Single substitutions in a nanobody designed against a cyanobacterial toxin

Target, a toxin from Cyanobacteriota or one domain of it: MTAQFRLTEPAIQDIEQIADYIARQSGLDRADRFLNKLDAKFAKIAQFPNLGRQRDEILPGLRSLPMDNYLILYMVIGQDVEIFRVVSGYRDLSVLFTDADD

Starting nanobody: QVQLQESGGGLVQPGGSLRLSCAASGRISSISFMSWFRQAPGKEREFVAVAYLGSDETFYADSVQGRFTVSRDDAKNTVYLQMNSLKPEDTAVYYCAIRDLGSPSLGLRYWGQGTQVTVSA

Co-folded model of the target and the binder:
């Protein structure tokens, strides 16, 4: 069975913003290489869903996988991998994910 | 900011049933997760179940699998926890929580105030 991945709308927006940033700072060739690398990583995650680090402290079943300065957040939903976000990975996610105070 | 209101708790005999409700108000995205947790006196809060609002996917703790069922009413932004075959060890304050991965405030989990469930003879 060929594994599939799907991008959420927020993940698409993340990717577009990152690619635009790279294009402005480093040129269109660098942005294109980033997008190709990212697509290859998504395909790899679809083939090997357990590749990313477990992040059950955030949500049961959530996984993260680093690429360059970014983290890919994803989960297996049904039979497919769903890519939720692509976010900056310079900081520990546990610092970013906290409970809201009353 | 999201606010959560639980309801449906009460006193029930072993083997009985209760249905809890959690209504969310405020803006939430399609990649939100609404969860149930519980805390018995003197114990740590523990995961019970979670519903992913982007699909029909749900996940349950082993201790409640087959006895508890999550359902939802998307028009009301409400998640339900149907608790069947209740046991004294299910006695706890039950909390609703939400985490919205699509929010600009990525990372925050919001909690409701809790509703008491007591299972005793």
């Amino acid at each position: 069975m060929t594994a599939q991945f799907r991008l959420t709308e927020p993940a698409i927006q993340d990717i577009e913003q990152i690619a635009d940033y790279i294009a402005r700072q480093s040129g269109l060739d660098r942005a294109d290489r980033f997008l190709n690398k990212l697509d290859a990583k998504f395909a790899k995650i679809a083939q090997f869903p357990n590749l990313g680090r477990q992040r059950d402290e955030i949500l049961p079943g959530l996984r993260s996988l680093p690429m360059d300065n970014y983290l890919i957040l994803y989960m297996v939903i049904g039979q497919d991998v769903e890519i939720f976000r692509v976010v900056s990975g310079y900081r520990d996610l546990s610092v970013l994910f906290t409970d809201a105070d009353d | 900011q999201v606010q959560l209101q639980e309801s449906g708790g009460g006193l029930v005999q072993p083997g009985g049933s209760l249905r809890l409700s959690c209504a969310a108000s405020g803006r939430i995205s399609s990649i939100s997760f609404m969860s149930w947790f519980r805390q018995a006196p003197g114990k740590e809060r523990e995961f019970v179940a979670v519903a992913y609002l982007g699909s029909d996917e749900t996940f349950y703790a082993d201790s409640v699998q087959g006895r508890f069922t999550v359902s939802r009413d998307d028009a009301k932004n409400t998640v339900y926890l149907q608790m069947n075959s209740l046991k004294p060890e299910d006695t706890a304050v039950y909390y609703c929580a939400i985490r919205d991965l699509g929010s600009p405030s990525l990372g925050l989990r919001y909690w409701g105030q809790g509703t008491q469930v007591t299972v005793s003879a």

Residues were numbered sequentially along each chain, without an antibody numbering scheme. All structures were computed, and every outcome was a prediction from a modeled interface, not a measurement.

The site combined a largely hydrophobic strand surface with nearby loops and part of a helix. In the binder's CDR1, Ile31 lay against target Thr8, Pro10 and Phe84, and Phe33 against target Leu59, Met75 and Phe84. CDR2 covered target Met75, Ile77, Glu82 and Phe84. CDR3 reached target Ile58, Leu59 and Arg85 and ran along the target's tail from Phe97 to Ala100. Each step altered the template, meaning the best design so far.

Step 1. In a word, the prediction for L106W was better. Leu106 in CDR3 had contacted only target Phe97, whereas tryptophan also reached target Leu73, Arg85, Val87 and Leu96. The broad indole ring probably covered a mostly nonpolar patch that leucine was too small to span. Elsewhere, binder Val50 met target Pro60, while binder Ile31 and Arg99 lost their packing against target Phe84 and Ile58, respectively. This variant became the template.

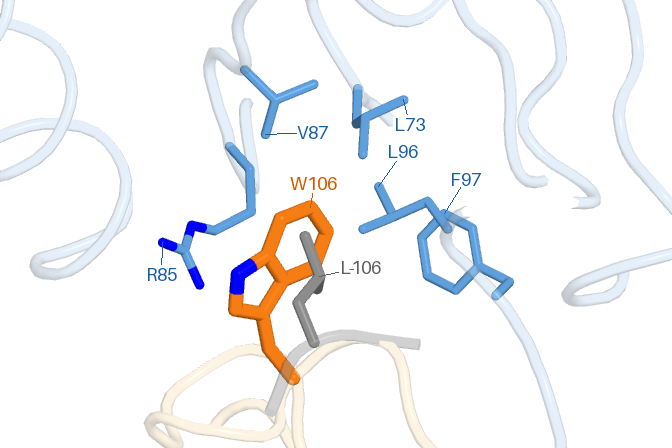
L106W, with the old side chain in gray, the new one in orange, and target Leu73, Arg85, Val87, Leu96 and Phe97 in blue. The close-ups each come from a single predicted structure, whose polar contacts are dashed; the text goes by what most predictions agree on, which may be fewer bonds.

Step 2. Relative to the template, E57H was predicted to be highly detrimental to binding. Glu57 in CDR2 had rested against target Ile77 and hydrogen-bonded to the backbone of target Gly78. The variant could not be placed reliably on the target, so its contacts offered no explanation. The template was kept.

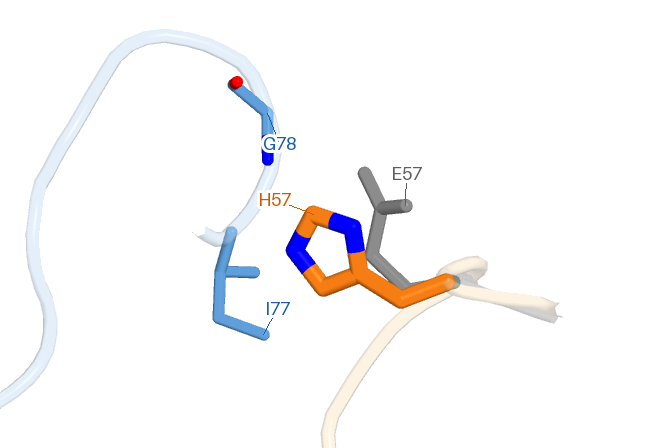
E57H laid onto the earlier design's pose, with target Ile77 and Gly78.

Step 3. I31Y was predicted to favor complex formation. Tyrosine at this CDR1 position preserved isoleucine's contacts with target Thr8 and Pro10 and added a hydrogen bond to the backbone of target Glu9. Aromatic rings often sit well against proline, and pairing that packing with a polar contact plausibly accounted for the gain. The substitution was carried forward.

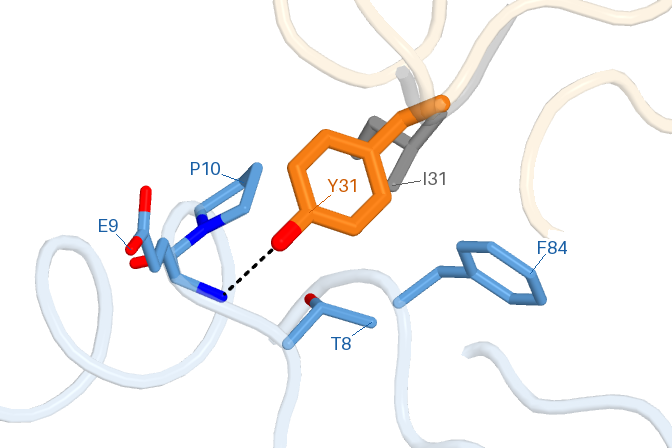
I31Y with target Thr8, Glu9, Pro10 and Phe84.

Step 4. The G102P substitution severely compromised predicted affinity. Gly102 in CDR3 had only grazed target Pro10, and the proline variant gave no dependable complex. With so little direct contact to lose, the cause may have been proline's restriction of the backbone beside binder Leu101, which was hydrogen-bonded to target Arg85. Glycine was retained.

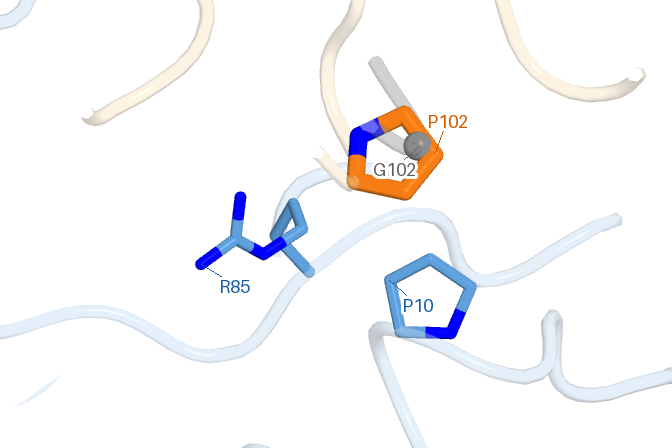
G102P with target Pro10 and Arg85.

Step 5. Put briefly, the prediction for Y31R was far worse. Binder Tyr31 had lain against target Thr8 and Pro10 and bonded to the Glu9 backbone, but with arginine the binding arrangement was uncertain. A flexible, charged chain was probably a poor replacement for the ring, despite the nearby glutamate. The template was unchanged.

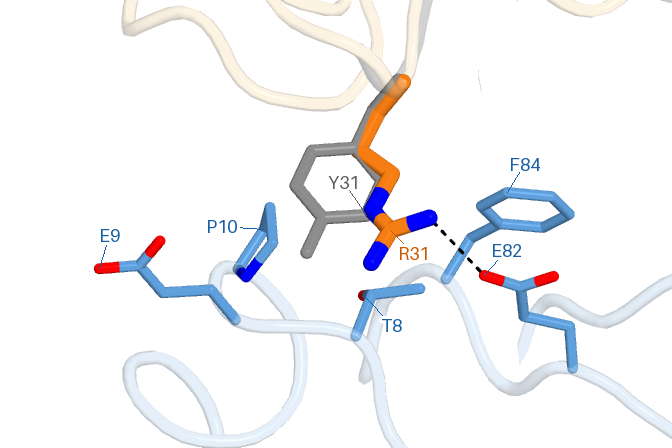
Y31R with target Thr8, Glu9, Pro10, Glu82 and Phe84.

Step 6. Compared with the template, Y52F was expected to be very harmful to binding. Tyr52 in CDR2 had contacted target Ile77 and Phe84 and formed a hydrogen bond with target Glu82. No trustworthy placement emerged for the variant. Since phenylalanine lacks only the hydroxyl, loss of the bond to Glu82 was the likeliest cause. Tyrosine stayed.

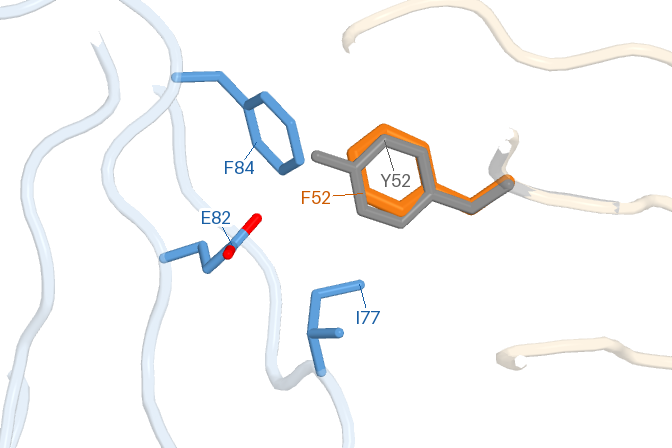
Y52F laid onto the earlier design's pose, with target Ile77, Glu82 and Phe84.

Step 7. F33L strongly disfavored complex formation in the model. Phe33 in CDR1 had bridged target Leu59, Met75 and Phe84, while the leucine variant's position on the target remained unresolved. Leucine is also hydrophobic, which suggested that this patch needed the size or flat face of the aromatic ring. The substitution was dropped.

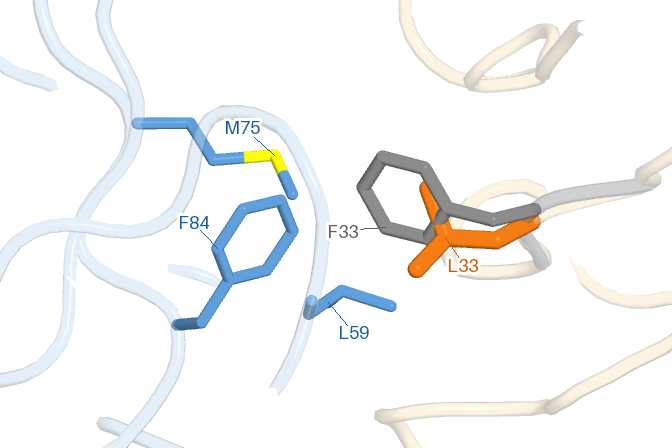
F33L with target Leu59, Met75 and Phe84.

Step 8. The R109K substitution sharply reduced predicted affinity. Arg109 in CDR3 had made backbone-to-backbone hydrogen bonds with target Thr98 and Ala100 and a salt bridge with target Asp99. Lysine kept the backbone bonds but lost the salt bridge. Positive charge alone appeared insufficient, perhaps because lysine lacks the reach and branched hydrogen-bonding group of arginine. Arginine was kept.

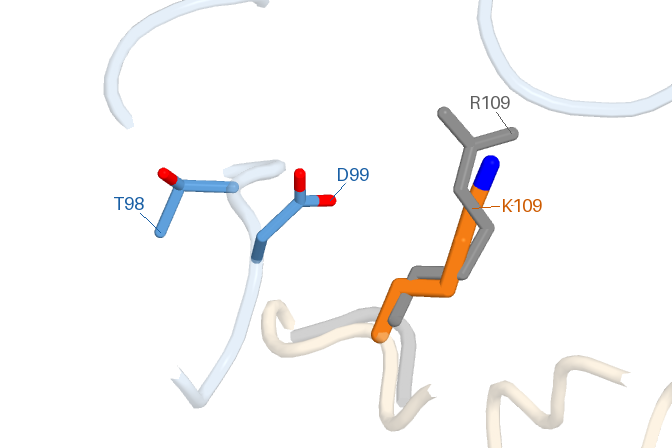
R109K with target Thr98 and Asp99.

Step 9. The computed verdict on R109T was, in a word, worse. Threonine likewise preserved the backbone bonds to target Thr98 and Ala100 without the salt bridge to Asp99, and binder Leu108 lost contact with target Ala100. This again suggested a role for the arginine side chain, although the contacts did not explain why threonine cost less than lysine. The template stood.

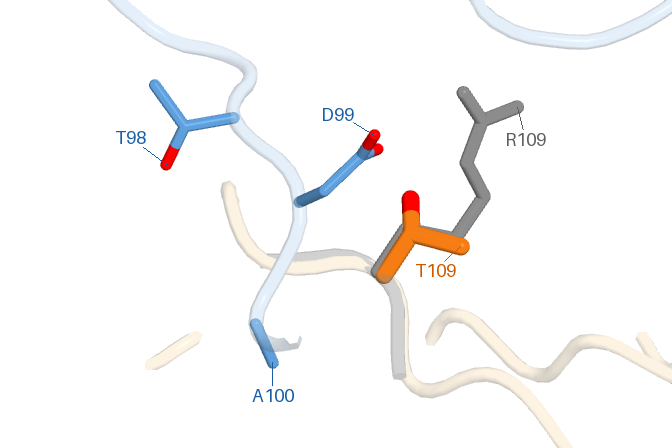
R109T with target Thr98, Asp99 and Ala100.

Step 10. Against the template, Y31D was predicted to be very damaging to binding. Binder Tyr31 had engaged target Thr8, Pro10 and the Glu9 backbone, whereas no contacts could be assigned with confidence for aspartate. Its short side chain offered little packing surface, and its charge may have been repelled by target Glu9. It was not adopted.

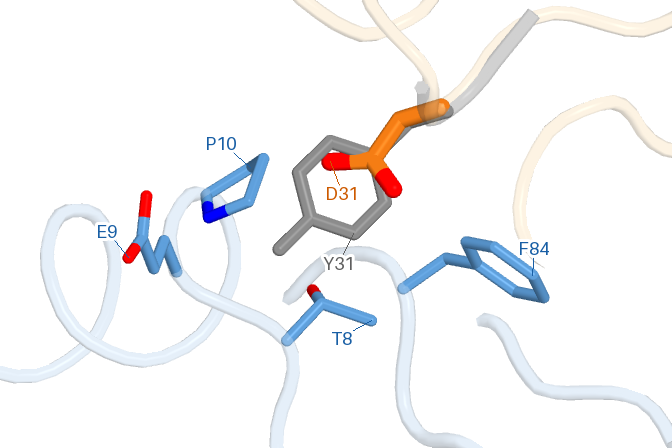
Y31D laid onto the earlier design's pose, with target Thr8, Glu9, Pro10 and Phe84.

Step 11. S55F was computed to weigh heavily against complex formation. Ser55 in CDR2 had made only marginal contact with target Ile77, and the variant yielded no reliable bound structure. A bulky ring may have crowded the edge of the interface or disturbed the loop carrying binder Tyr52. Serine remained.

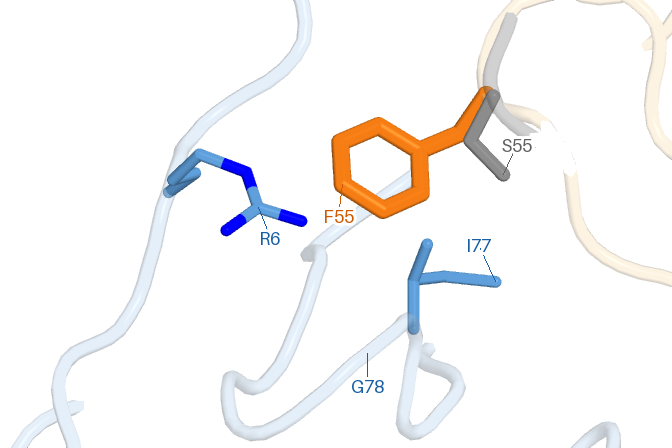
S55F with target Arg6, Ile77 and Gly78.

Step 12. The R99L substitution boosted predicted affinity. Leucine at this CDR3 position contacted target Leu59 and Phe97, as arginine had, and probably suited these nonpolar partners because it brought no charge between them. Binder Leu101 also gained contact with target Phe97. Binder Arg109 exchanged its salt bridge with target Asp99 for a hydrogen bond to the backbone of target Ile58, so that bridge appeared dispensable in this setting. The variant became the template.

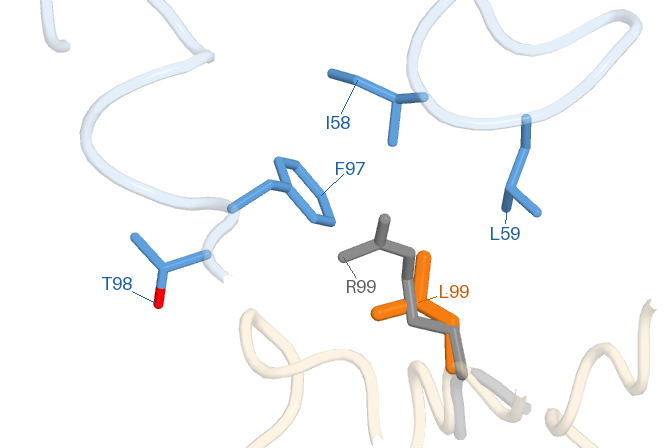
R99L with target Ile58, Leu59, Phe97 and Thr98.

Step 13. In short, G107I was predicted to be far worse. Isoleucine in CDR3 kept glycine's backbone bond to target Thr98, added another to Leu96 and touched Phe97. Binder Glu57, Ser103 and Trp106 also gained contacts, but binder Val50 and Phe59 separated from target Pro60, and binder Leu101 from target Phe97. These mixed changes did not account for so large a decline, though a branched residue may have strained a backbone suited to glycine. The template was kept.

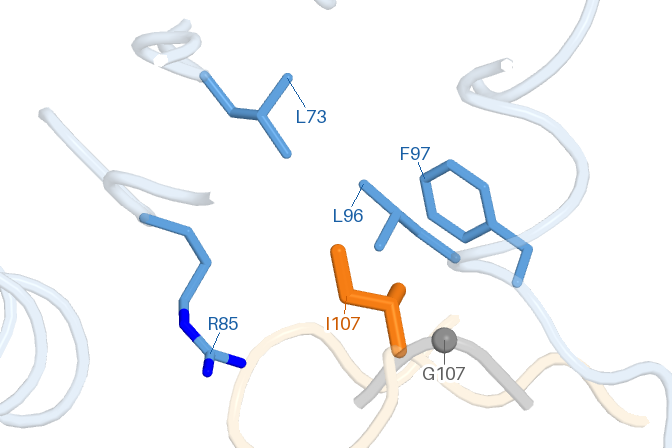
G107I with target Leu73, Arg85, Leu96 and Phe97.

Step 14. E57H, tried again, was predicted to benefit binding relative to the current template. Histidine held the contact with target Ile77 but gave up the hydrogen bond to the Gly78 backbone. Binder Val50 and Trp106 also lost contact with target Pro60 and Leu96, respectively, so the contacts left the gain unexplained. The template had acquired I31Y and R99L since step 2, suggesting that the effect depended on the surrounding sequence. His57 was carried forward.

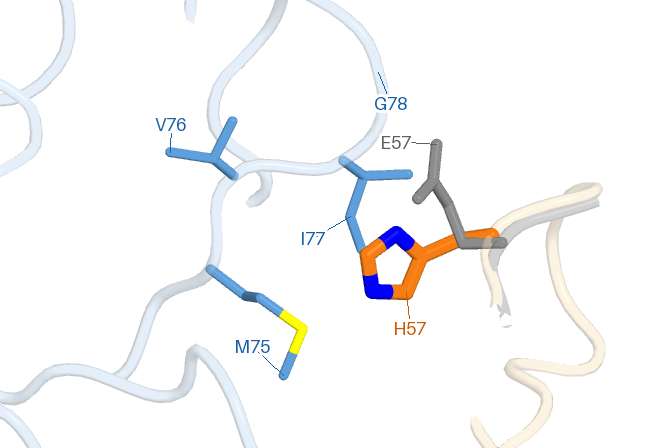
E57H with target Met75, Val76, Ile77 and Gly78.

Step 15. L108S was expected to disfavor complex formation. Leu108 in CDR3 had rested on target Thr98, whereas serine only brushed target Leu96. Binder Ser103 gained a backbone hydrogen bond to target Arg85 and binder Trp106 regained target Leu96, but these apparently did not offset the lost packing along the tail. Leucine was retained.

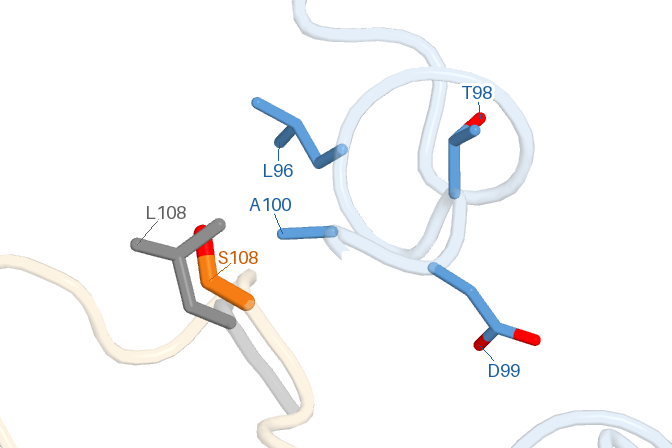
L108S with target Leu96, Thr98, Asp99 and Ala100.

Step 16. The Y31H substitution lowered modeled affinity. Histidine still lay against target Thr8 and Pro10, but lost both the packing and the backbone hydrogen bond at Glu9. Contacts gained by binder Val50, Ser103 and Trp106 did not compensate. The smaller ring seemed to fill part of tyrosine's role, consistent with a milder decline than arginine or aspartate had caused. Tyr31 stayed.

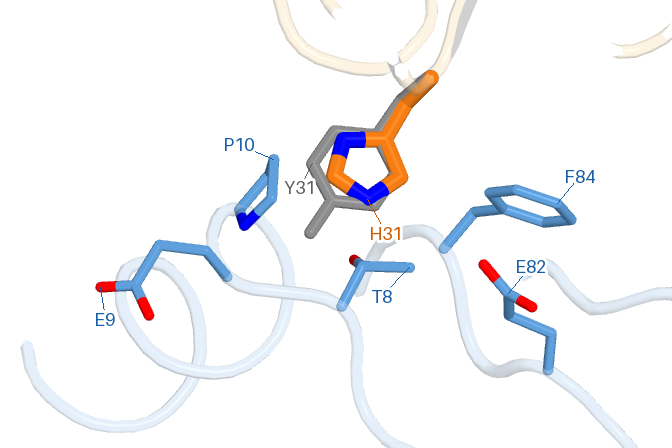
Y31H with target Thr8, Glu9, Pro10, Glu82 and Phe84.

Step 17. Summed up, the prediction for Y52F on the newer template was far worse. Phenylalanine remained against target Ile77 and Phe84 but neither touched nor hydrogen-bonded to Glu82, and binder Tyr31 lost its contacts with target Glu9. Together with step 6, this supported the inference that the hydroxyl of binder Tyr52 anchored this side of the interface. The substitution was dropped.

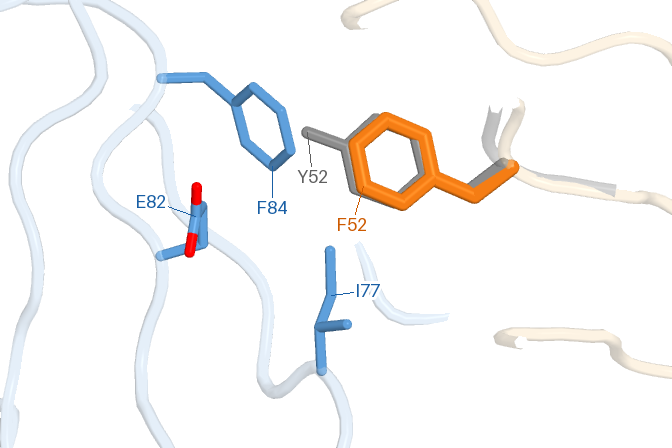
Y52F with target Ile77, Glu82 and Phe84.

Step 18. Relative to the template, L108M was predicted to be roughly neutral for binding. Methionine kept leucine's contact with target Thr98 and extended to Asp99 and Ala100. Binder Trp106 regained target Leu96, while binder Tyr31 lost its packing against target Glu9. Either sizable nonpolar side chain seemed adequate here, and the extra reach brought no clear advantage. The template was unchanged.

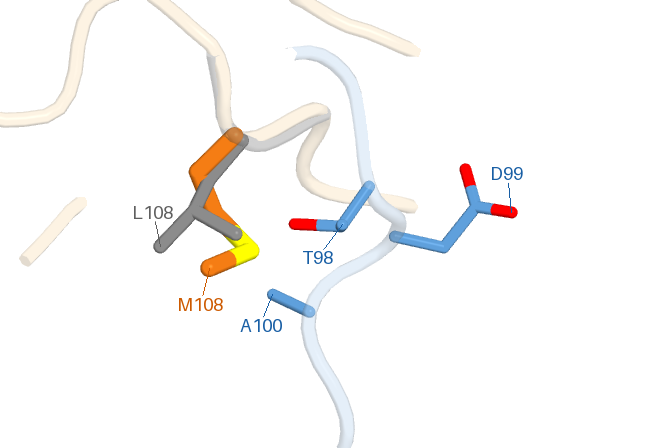
L108M with target Thr98, Asp99 and Ala100.

The best design overall came from step 14 and carried I31Y, E57H, R99L and L106W. It was predicted to bind far better than the starting nanobody, and its interface was modeled with confidence.

Final nanobody: QVQLQESGGGLVQPGGSLRLSCAASGRISSYSFMSWFRQAPGKEREFVAVAYLGSDHTFYADSVQGRFTVSRDDAKNTVYLQMNSLKPEDTAVYYCAILDLGSPSWGLRYWGQGTQVTVSA

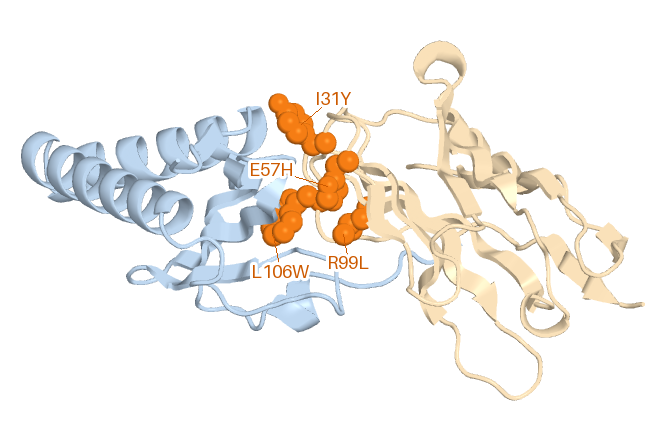
The whole final complex, with the target in pale blue, the binder in pale orange and the side chains that differ from the start as orange spheres.

The predictions favored large nonpolar side chains over the target's hydrophobic center. These were binder Phe33 against target Leu59, Met75 and Phe84, binder Trp106 across target Leu73, Arg85, Val87 and Phe97, and binder Leu99 against target Leu59 and Phe97. Where packing and hydrogen bonding were both available, they favored tyrosine, with binder Tyr31 at target Thr8 to Pro10 and binder Tyr52 at target Glu82. Along the target's tail, they favored backbone pairing through binder Gly107 and Arg109, with leucine or methionine between them. Histidine at binder position 57 was preferred only in the later sequence. Binder Phe47, Phe59, Leu101, Tyr110 and Trp111 also contacted the target but were never varied.

The changes to avoid, by the same predictions, were charged residues or histidine at binder position 31, leucine at 33, loss of the hydroxyl at 52, a bulky ring at 55, proline at 102, isoleucine at 107, serine at 108, and lysine or threonine at 109.